A nanobody on a NUDIX domain: reading an interface one change at a time

Our target was a NUDIX domain-containing protein from Actinomycetes, and the sequence we used may be one domain of it. NUDIX proteins are best known as hydrolases that act on nucleoside diphosphate derivatives.

Target sequence: MTEAERPKIGVGVMLLRDSAILLGRRLRAHGAGSYGWCGGHVEFGESLEEAAAREVMEESGLEVHGLSLLCVSNVREYGRHYIDIEFVADTLEGTPVVREPDRLESWAWYPLDSPPSPLFLPVQLALHSYRSGQMYNP

The binder was a nanobody, a single antibody domain of 117 residues.

Starting nanobody sequence: QVQLQESGGGLVQAGGSLRLSCKASGIIFEDYPMTWYRQAPGKERELVALIFGRGAKFTVDSVKGRFTISRDNVQNTVYLEMNNLKPEDTAVYYCNAKNLRSGEEYWGQGTQVTVSS

Co-folded model of the target and the binder:
């Protein structure tokens, strides 16, 4: 018997410092070649905030807290389907390091008003939500 | 009222072991990531290890393989098992809890670890 495919649950975090956001060029998986920020799958038993903070630590070495919901996006792109939940972190500590160099080229801080191109679609949608205040991206 | 109480510090010979404990009260413990920091004299406070409520954990490279963080969500206690201690591990070790949503942060008073050569 074939089991029905279901969307996955993803989280991500916009890390904002001095009007700049942390982005890196994706090397693997869906959206390779585009710029994205820290994020990944929600694991069984995690709260959304816990998953978000964990992914930031795993990918960049940064410790974050004060996570506020930014948006929910129904992302059907790159041959994938994710329910994507994005946060903004109030506080971050440390200096970003590429901890997964086979998946991400480098981290850099880009001006919020002139991010690099192309943007990973979930990041593009989250920036739209940040600027507009519209939290749901169908 | 939130309280974090560290214990288990002390003086130990290089190569020795210690187990730090931090008991928490006044929070819903499993909702809090728990962190051990340390501060050596004249240095900035640095992260040593972190454990999320559901058990995902991290240790910094300088202590990887020697230190292990764990938590007991029934006893509201976080632990740091420190093995193969070196003089450079000498510091005051602090327990920390951060609310991921509100950003509220709590610190213990610290416990001294001194590793003699």
């Amino acid at each position: 018997m074939t089991e029905a495919e279901r969307p996955k649950i993803g989280v991500g975090v916009m890390l904002l410092r001095d009007s700049a956001i942390l982005l890196g060029r994706r090397l693997r998986a869906h959206g390779a070649g585009s710029y994205g920020w820290c994020g990944g799958h929600v694991e069984f038993g995690e709260s959304l905030e816990e998953a978000a903070a964990r992914e930031v630590m795993e990918e960049s070495g940064l410790e974050v807290h004060g996570l506020s919901l930014l948006c929910v996006s129904n992302v059907r792109e790159y041959g994938r389907h994710y329910i994507d939940i994005e946060f903004v972190a109030d506080t971050l500590e440390g200096t970003p390091v590429v901890r997964e160099p086979d998946r991400l080229e480098s981290w850099a801080w880009y001006p919020l008003d002139s991010p690099p191109s192309p943007l990973f679609l979930p990041v593009q949608l989250a920036l739209h939500s940040y600027r507009s205040g519209q939290m749901y991206n169908p | 009222q939130v309280q974090l109480q560290e214990s288990g510090g002390g003086l130990v010979q290089a190569g020795g072991s210690l187990r730090l404990s931090c008991k928490a009260s006044g929070i819903i413990f499993e909702d809090y990531p728990m962190t051990w920091y340390r501060q050596a004299p004249g240095k900035e406070r640095e992260l040593v290890a972190l454990i999320f409520g559901r058990g995902a954990k991290f240790t910094v490279d300088s202590v990887k393989g020697r230190f292990t963080i764990s938590r007991d969500n029934v006893q509201n206690t976080v632990y740091l098992e420190m093995n193969n201690l070196k003089p450079e591990d000498t510091a005051v070790y602090y327990c920390n809890a951060k609310n991921l949503r509100s950003g509220e942060e709590y610190w213990g008073q610290g416990t001294q670890v001194t590793v003699s050569s």

Both chains are numbered sequentially from their first residue, not by an antibody scheme. Nothing here was measured: a structure prediction model supplied the poses, and its confidence in the interface was our only guide to what each change did.

The site on the target combined a helical stretch, with Glu49, Glu50, Ala53, Arg54 and Met57, and loops carrying Gly45, Glu46, Glu63 to Leu67, Asp90, Thr91, Glu93 and Arg99. It was rich in acid, with greasy patches between. In the starting model, the nanobody's CDR2 lay along the helix: Phe52 against Glu50, Ala53 and Arg54, binder Arg54 among Gly45, Glu46 and Glu50, and Phe58 on Met57. From CDR3, Lys98 formed a salt bridge with Glu63, Leu100 nestled among Glu49, Glu50, Ala53 and His65, and Glu105 sat near Glu93, a like charge.

The first candidate combined Arg54Gly and Phe58Pro in CDR2 with Arg101Ser in CDR3. With these applied, contact with the target was predicted to weaken greatly, and the start remained the current lead. Binder Arg54 had hydrogen-bonded to the backbone of Gly45, Phe58 had covered Met57, and Arg101 had touched Glu49. The model could no longer place the binder reliably. Losing a positive side chain beside Glu46 and Glu50 probably hurt, but the three changes cannot be separated.

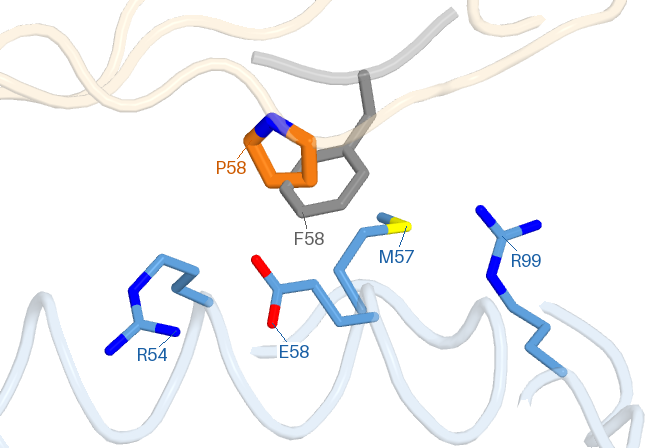
Phe58Pro, with the old side chain in gray, the new one in orange and the target's Arg54, Met57, Glu58 and Arg99 in blue. Each close-up shows one of several predicted models, with close polar atoms joined by dashes; the text goes by what most predictions agree on, which may be fewer bonds.

Next came Phe52Asn, alone, in CDR2. This variant was predicted to bind far less avidly than the current lead, so it was dropped. Phe52 had rested on the target's Glu50, Ala53 and Arg54; with asparagine, no dependable pose emerged. A likely reason is that asparagine is smaller and polar, and so a poor substitute for a broad hydrophobic ring.

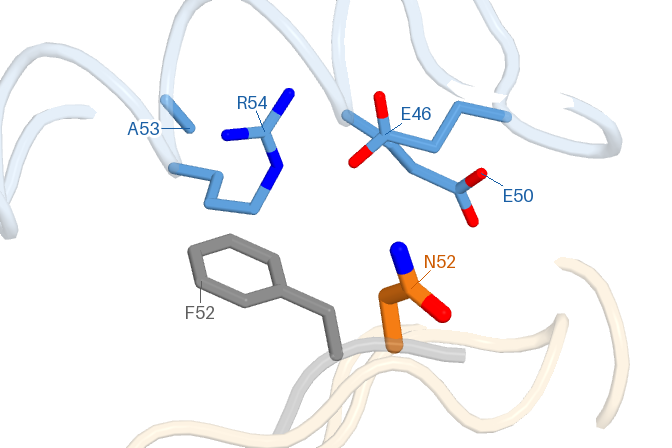
Phe52Asn, shown with the target's Glu46, Glu50, Ala53 and Arg54.

The third candidate paired Phe58Tyr in CDR2 with Glu105Ile in CDR3. Together they were a predicted gain for binding, and both were carried forward. Tyr58 kept the contact with Met57 and added one with the target's Arg99. At 105, a glutamate near Glu93 gave way to an isoleucine resting on His65. Removing that like-charge pairing plausibly helped, though the pair was never split.

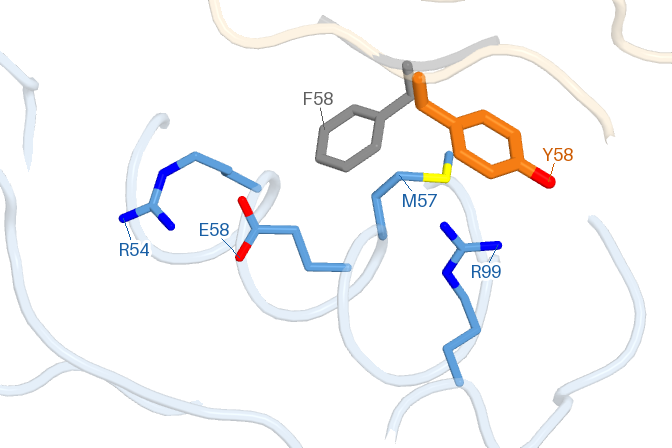
Phe58Tyr, shown with the target's Arg54, Met57, Glu58 and Arg99.

We then took Tyr58Glu with Gly103Ile, the second in CDR3. The model placed this pair far below the current lead, which stood. Tyr58 had covered Met57 and Arg99, and the backbone of Gly103 had hydrogen-bonded to His65; neither contact could be read with confidence afterwards. Swapping an aromatic ring for a charged side chain beside Met57 may well have cost binding, but Gly103Ile could share the blame.

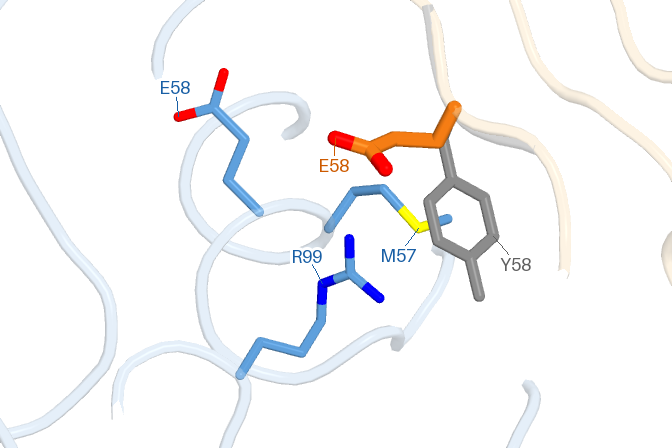
Tyr58Glu, laid onto the earlier design's pose, with the target's Met57, Glu58 and Arg99.

Another candidate brought Tyr58Leu, Ser102Asp and Gly103Phe. Interaction with the target was predicted to be strongly disfavoured, and none was kept. Leucine is hydrophobic, as Met57 is, yet the pose was lost again. Perhaps position 58 needed the ring itself and not just grease. Ser102, which had only grazed Gly66, and Gly103 changed too, so that stayed a suspicion.

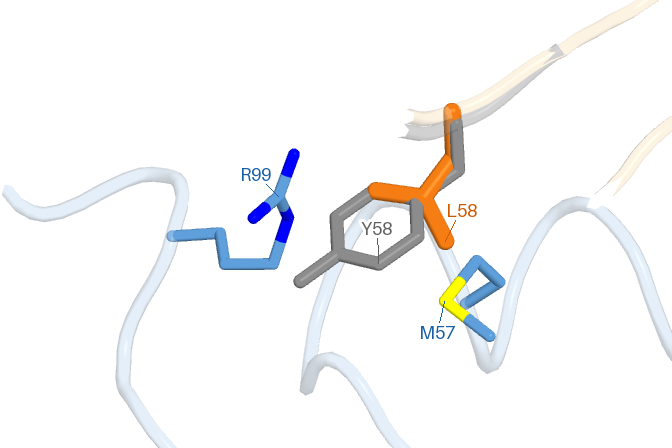
Tyr58Leu, laid onto the earlier design's pose, with the target's Met57 and Arg99.

Gly53Lys in CDR2 and Leu100Tyr in CDR3 came as a pair. With both in place, contact with the target was expected to weaken severely, and the lead was unchanged. Gly53 had made only a glancing contact with Glu50. Leu100 was far busier, set among Glu49, Glu50, Ala53 and His65, with backbone-to-backbone hydrogen bonds to Gly66 and Leu67. A larger, more polar tyrosine may have fitted badly there, though the lysine was not tested apart.

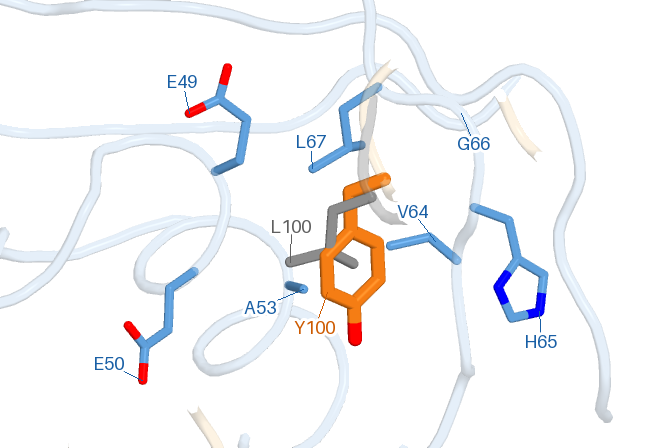
Leu100Tyr, shown with the target's Glu49, Glu50, Ala53, Val64, His65, Gly66 and Leu67.

Tyr58Ile with Gly103Tyr followed. This variant was predicted to bind much less avidly than the current lead, and neither change was retained. Isoleucine, like leucine, offers grease without a ring, and the model again gave no trustworthy placement on Met57 and Arg99. That agreed with a need for an aromatic at 58, but position 103 had changed alongside it once more.

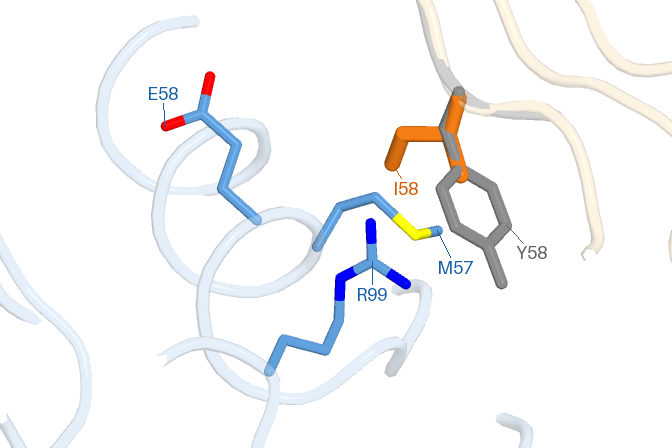
Tyr58Ile, laid onto the earlier design's pose, with the target's Met57, Glu58 and Arg99.

The next candidate carried Thr35Leu in CDR1, and Arg54Leu and Ala56Gly in CDR2. It was a predicted loss for binding, plain but not drastic, and it was set aside. This time the pose held. Leu35 gained packing on Glu63, and Leu54 still lay against Gly45 and Glu46, but Gly56 lost its touch on the target's Arg54. Elsewhere, Tyr37's hydrogen bond and Leu50's packing, both to Glu63, disappeared. Leucine at 54 also cannot offer positive charge to Glu46 and Glu50, a likely part of the cost.

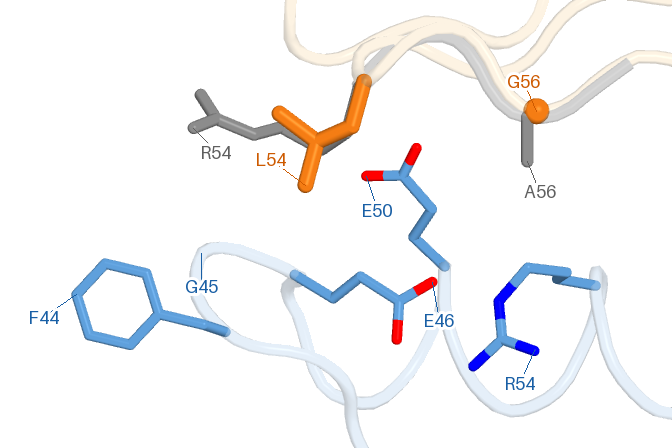
Arg54Leu and Ala56Gly, shown with the target's Phe44, Gly45, Glu46, Glu50 and Arg54.

In CDR3, we looked at Lys98Met with Asn99Lys. The model put the pair far below the current lead, which stayed in place. Lys98 had held a salt bridge with Glu63 and leaned on His65, while Asn99 had just brushed His65 and Gly66. Methionine has no charge to answer Glu63, probably a serious loss, although the new lysine next door may have mattered as well.

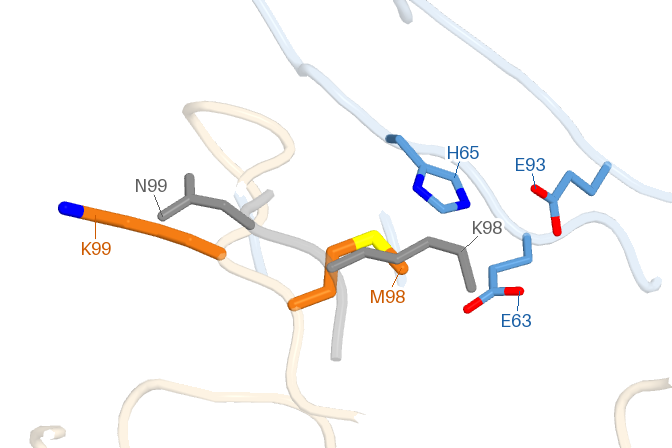
Lys98Met and Asn99Lys, shown with the target's Glu63, His65 and Glu93.

Phe52Asn then returned, now with Asn96Leu and Ile105Phe in CDR3. Interaction was predicted to be heavily disfavoured, so all three were discarded. Asn96 had made slight contact with Glu63, and Ile105 had sat on His65. The same asparagine at 52 had done badly alone in the starting design, so it could plausibly account for much of this, without clearing the other two.

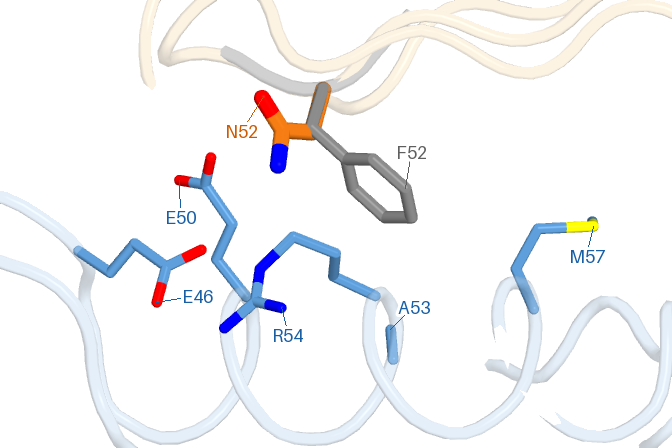
Phe52Asn, laid onto the earlier design's pose, with the target's Glu46, Glu50, Ala53, Arg54 and Met57.

Gly103Gln was tried by itself. With it, contact with the target was predicted to strengthen, and Gln103 joined the current lead. The glycine's backbone hydrogen bond to His65 gave way to a glutamine hydrogen bond with Thr91, and Ser102 gained a backbone-to-backbone one with Gly66. There were losses too: Tyr37's hydrogen bond to Glu93, Leu100's packing on Ala53 and Arg101's salt bridge with Glu49. A polar side chain able to engage Thr91 probably tipped the balance.

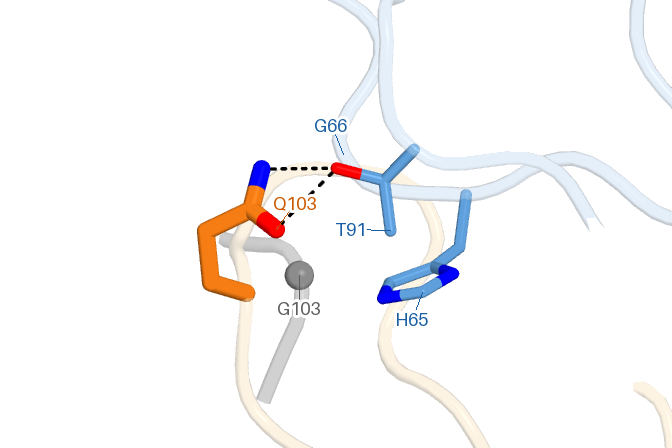
Gly103Gln, shown with the target's His65, Gly66 and Thr91.

Gln103Tyr and Ile105Gln came together next. This variant was predicted to bind less avidly than the current lead, and Gln103 and Ile105 stayed. Tyr103 looked well placed, hydrogen-bonded to Asp90 and packed on Thr91. Gln105, however, hardly met His65, where isoleucine had packed. Exchanging a hydrophobic side chain for a polar one there is the likelier culprit, by inference only.

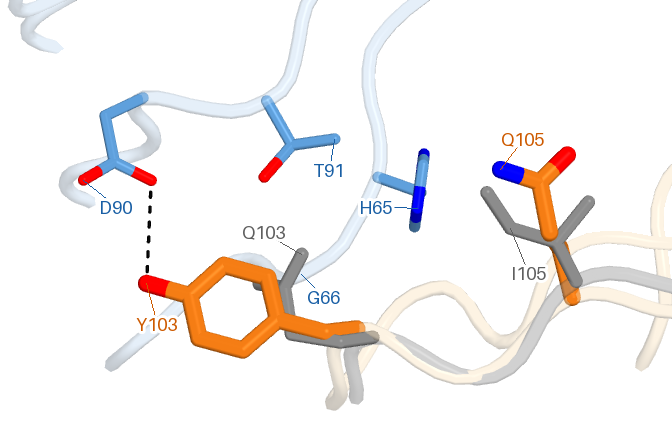
Gln103Tyr and Ile105Gln, shown with the target's His65, Gly66, Asp90 and Thr91.

A further candidate held Phe52Arg, Arg101Tyr and Ser102Gly. It was a large predicted loss for binding, and the lead carried on as it was. Phe52 had by then also reached Met57, besides Glu50, Ala53 and Arg54. Arginine there would have set a positive charge near the target's own Arg54, a plausible source of trouble, but two CDR3 residues had changed as well.

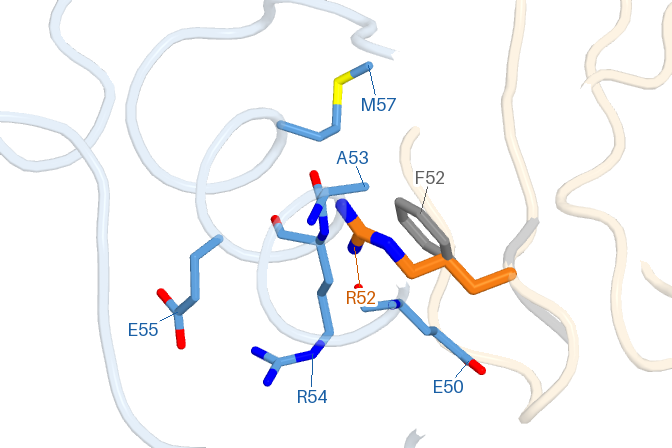
Phe52Arg, laid onto the earlier design's pose, with the target's Glu50, Ala53, Arg54, Glu55 and Met57.

Phe52Trp with Arg101Gln took up the same CDR2 position. The model ranked the pair far below the current lead, and neither was adopted. Tryptophan is aromatic and hydrophobic, so losing those qualities cannot be the explanation. Its extra bulk may have been too much at 52, or the loss of Arg101 beside Glu49 may have counted; the contacts did not settle it.

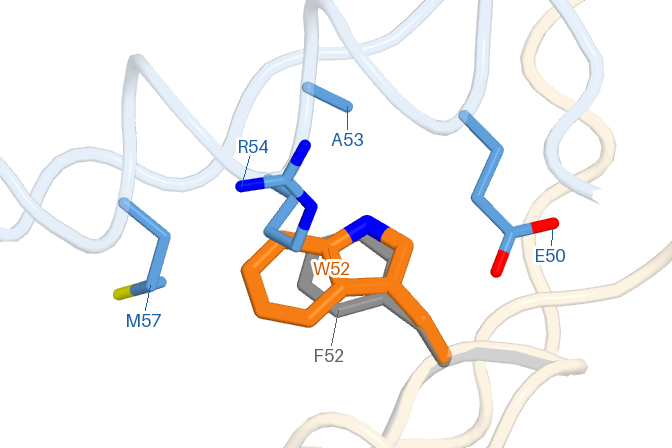
Phe52Trp, laid onto the earlier design's pose, with the target's Glu50, Ala53, Arg54 and Met57.

Then came Tyr58Phe, Arg101Leu and Gln103Tyr. Interaction with the target was predicted to be favoured, and all three entered the current lead. Phe58 kept Met57 but let go of the target's Glu58 and Arg99. Leu101 stayed on Glu49 and reached Leu67, while Tyr103 again hydrogen-bonded to Asp90 and packed on Thr91. Hydrophobic contact between Leu101 and Leu67 probably helped, though no single change earned the credit.

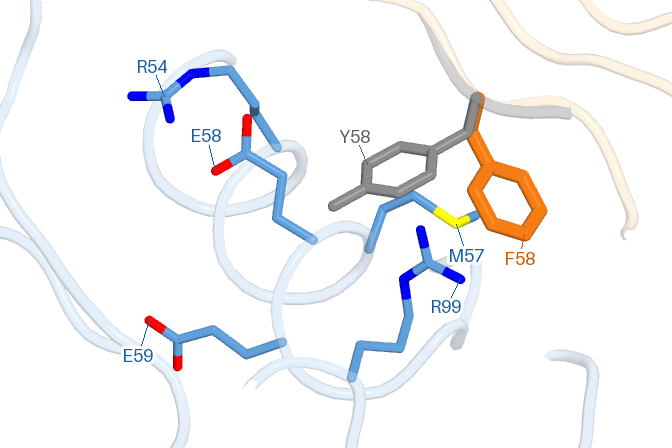
Tyr58Phe, shown with the target's Arg54, Met57, Glu58, Glu59 and Arg99.

Leu101Phe and Tyr103Asn were paired after that. With them, contact with the target was predicted to weaken greatly, and both were rejected. Phe101 held Glu49 but lost Leu67. Asn103 merely skimmed His65, Gly66 and Thr91, and the hydrogen bond to Asp90 was gone. Asparagine is smaller than tyrosine and has no ring, which may explain part of the fall.

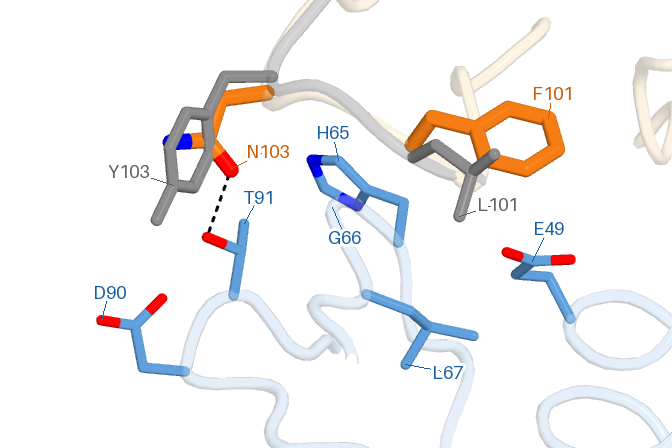
Leu101Phe and Tyr103Asn, shown with the target's Glu49, His65, Gly66, Leu67, Asp90 and Thr91.

That was the last candidate, so the best design overall was the one with Phe58, Leu101, Tyr103 and Ile105. Position 58 had gone to tyrosine and back, leaving three differences from the start: Arg101Leu, Gly103Tyr and Glu105Ile. It was predicted to bind far better than the starting nanobody.

Best design sequence: QVQLQESGGGLVQAGGSLRLSCKASGIIFEDYPMTWYRQAPGKERELVALIFGRGAKFTVDSVKGRFTISRDNVQNTVYLEMNNLKPEDTAVYYCNAKNLLSYEIYWGQGTQVTVSS

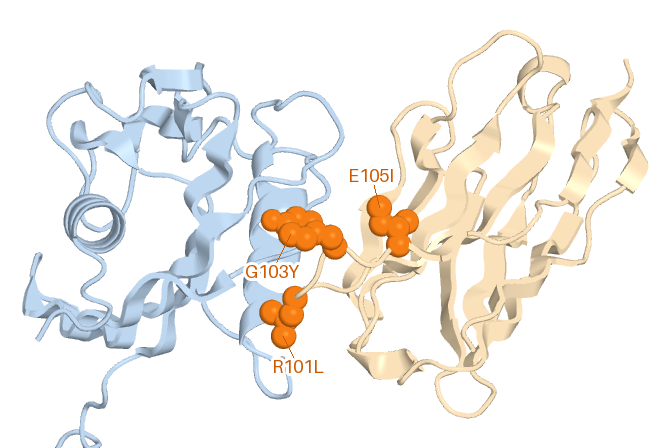
The whole final complex, with the target in pale blue, the binder in pale orange and the side chains that differ from the start as orange spheres.

So what did this target want from a binder, as far as the predictions go? Along the helix, they favored phenylalanine at 52: asparagine failed even alone, while arginine and tryptophan failed in company. At 58 they favored an aromatic ring over Met57. Phenylalanine and tyrosine both appeared in leads, whereas proline, glutamate, leucine and isoleucine did not, though always with other changes alongside. Near the acids, they favored keeping arginine at 54, by Glu46 and Glu50, and lysine at 98, facing Glu63, though neither was tested alone.

In the rest of CDR3, Leu100 was best left alone. At 101, leucine reaching Leu67 appeared in the best design, while serine, tyrosine, glutamine and phenylalanine all came in losing combinations. At 103, glutamine improved on glycine by itself, and tyrosine did well beside Leu101 and Ile105. At 105, isoleucine on His65 looked better than glutamate near Glu93, and probably better than glutamine. The things to avoid, then, were small or polar replacements on the helix, lost positive charge beside the glutamates, and negative charge near Glu93. All of this remains a prediction until someone tests it at the bench.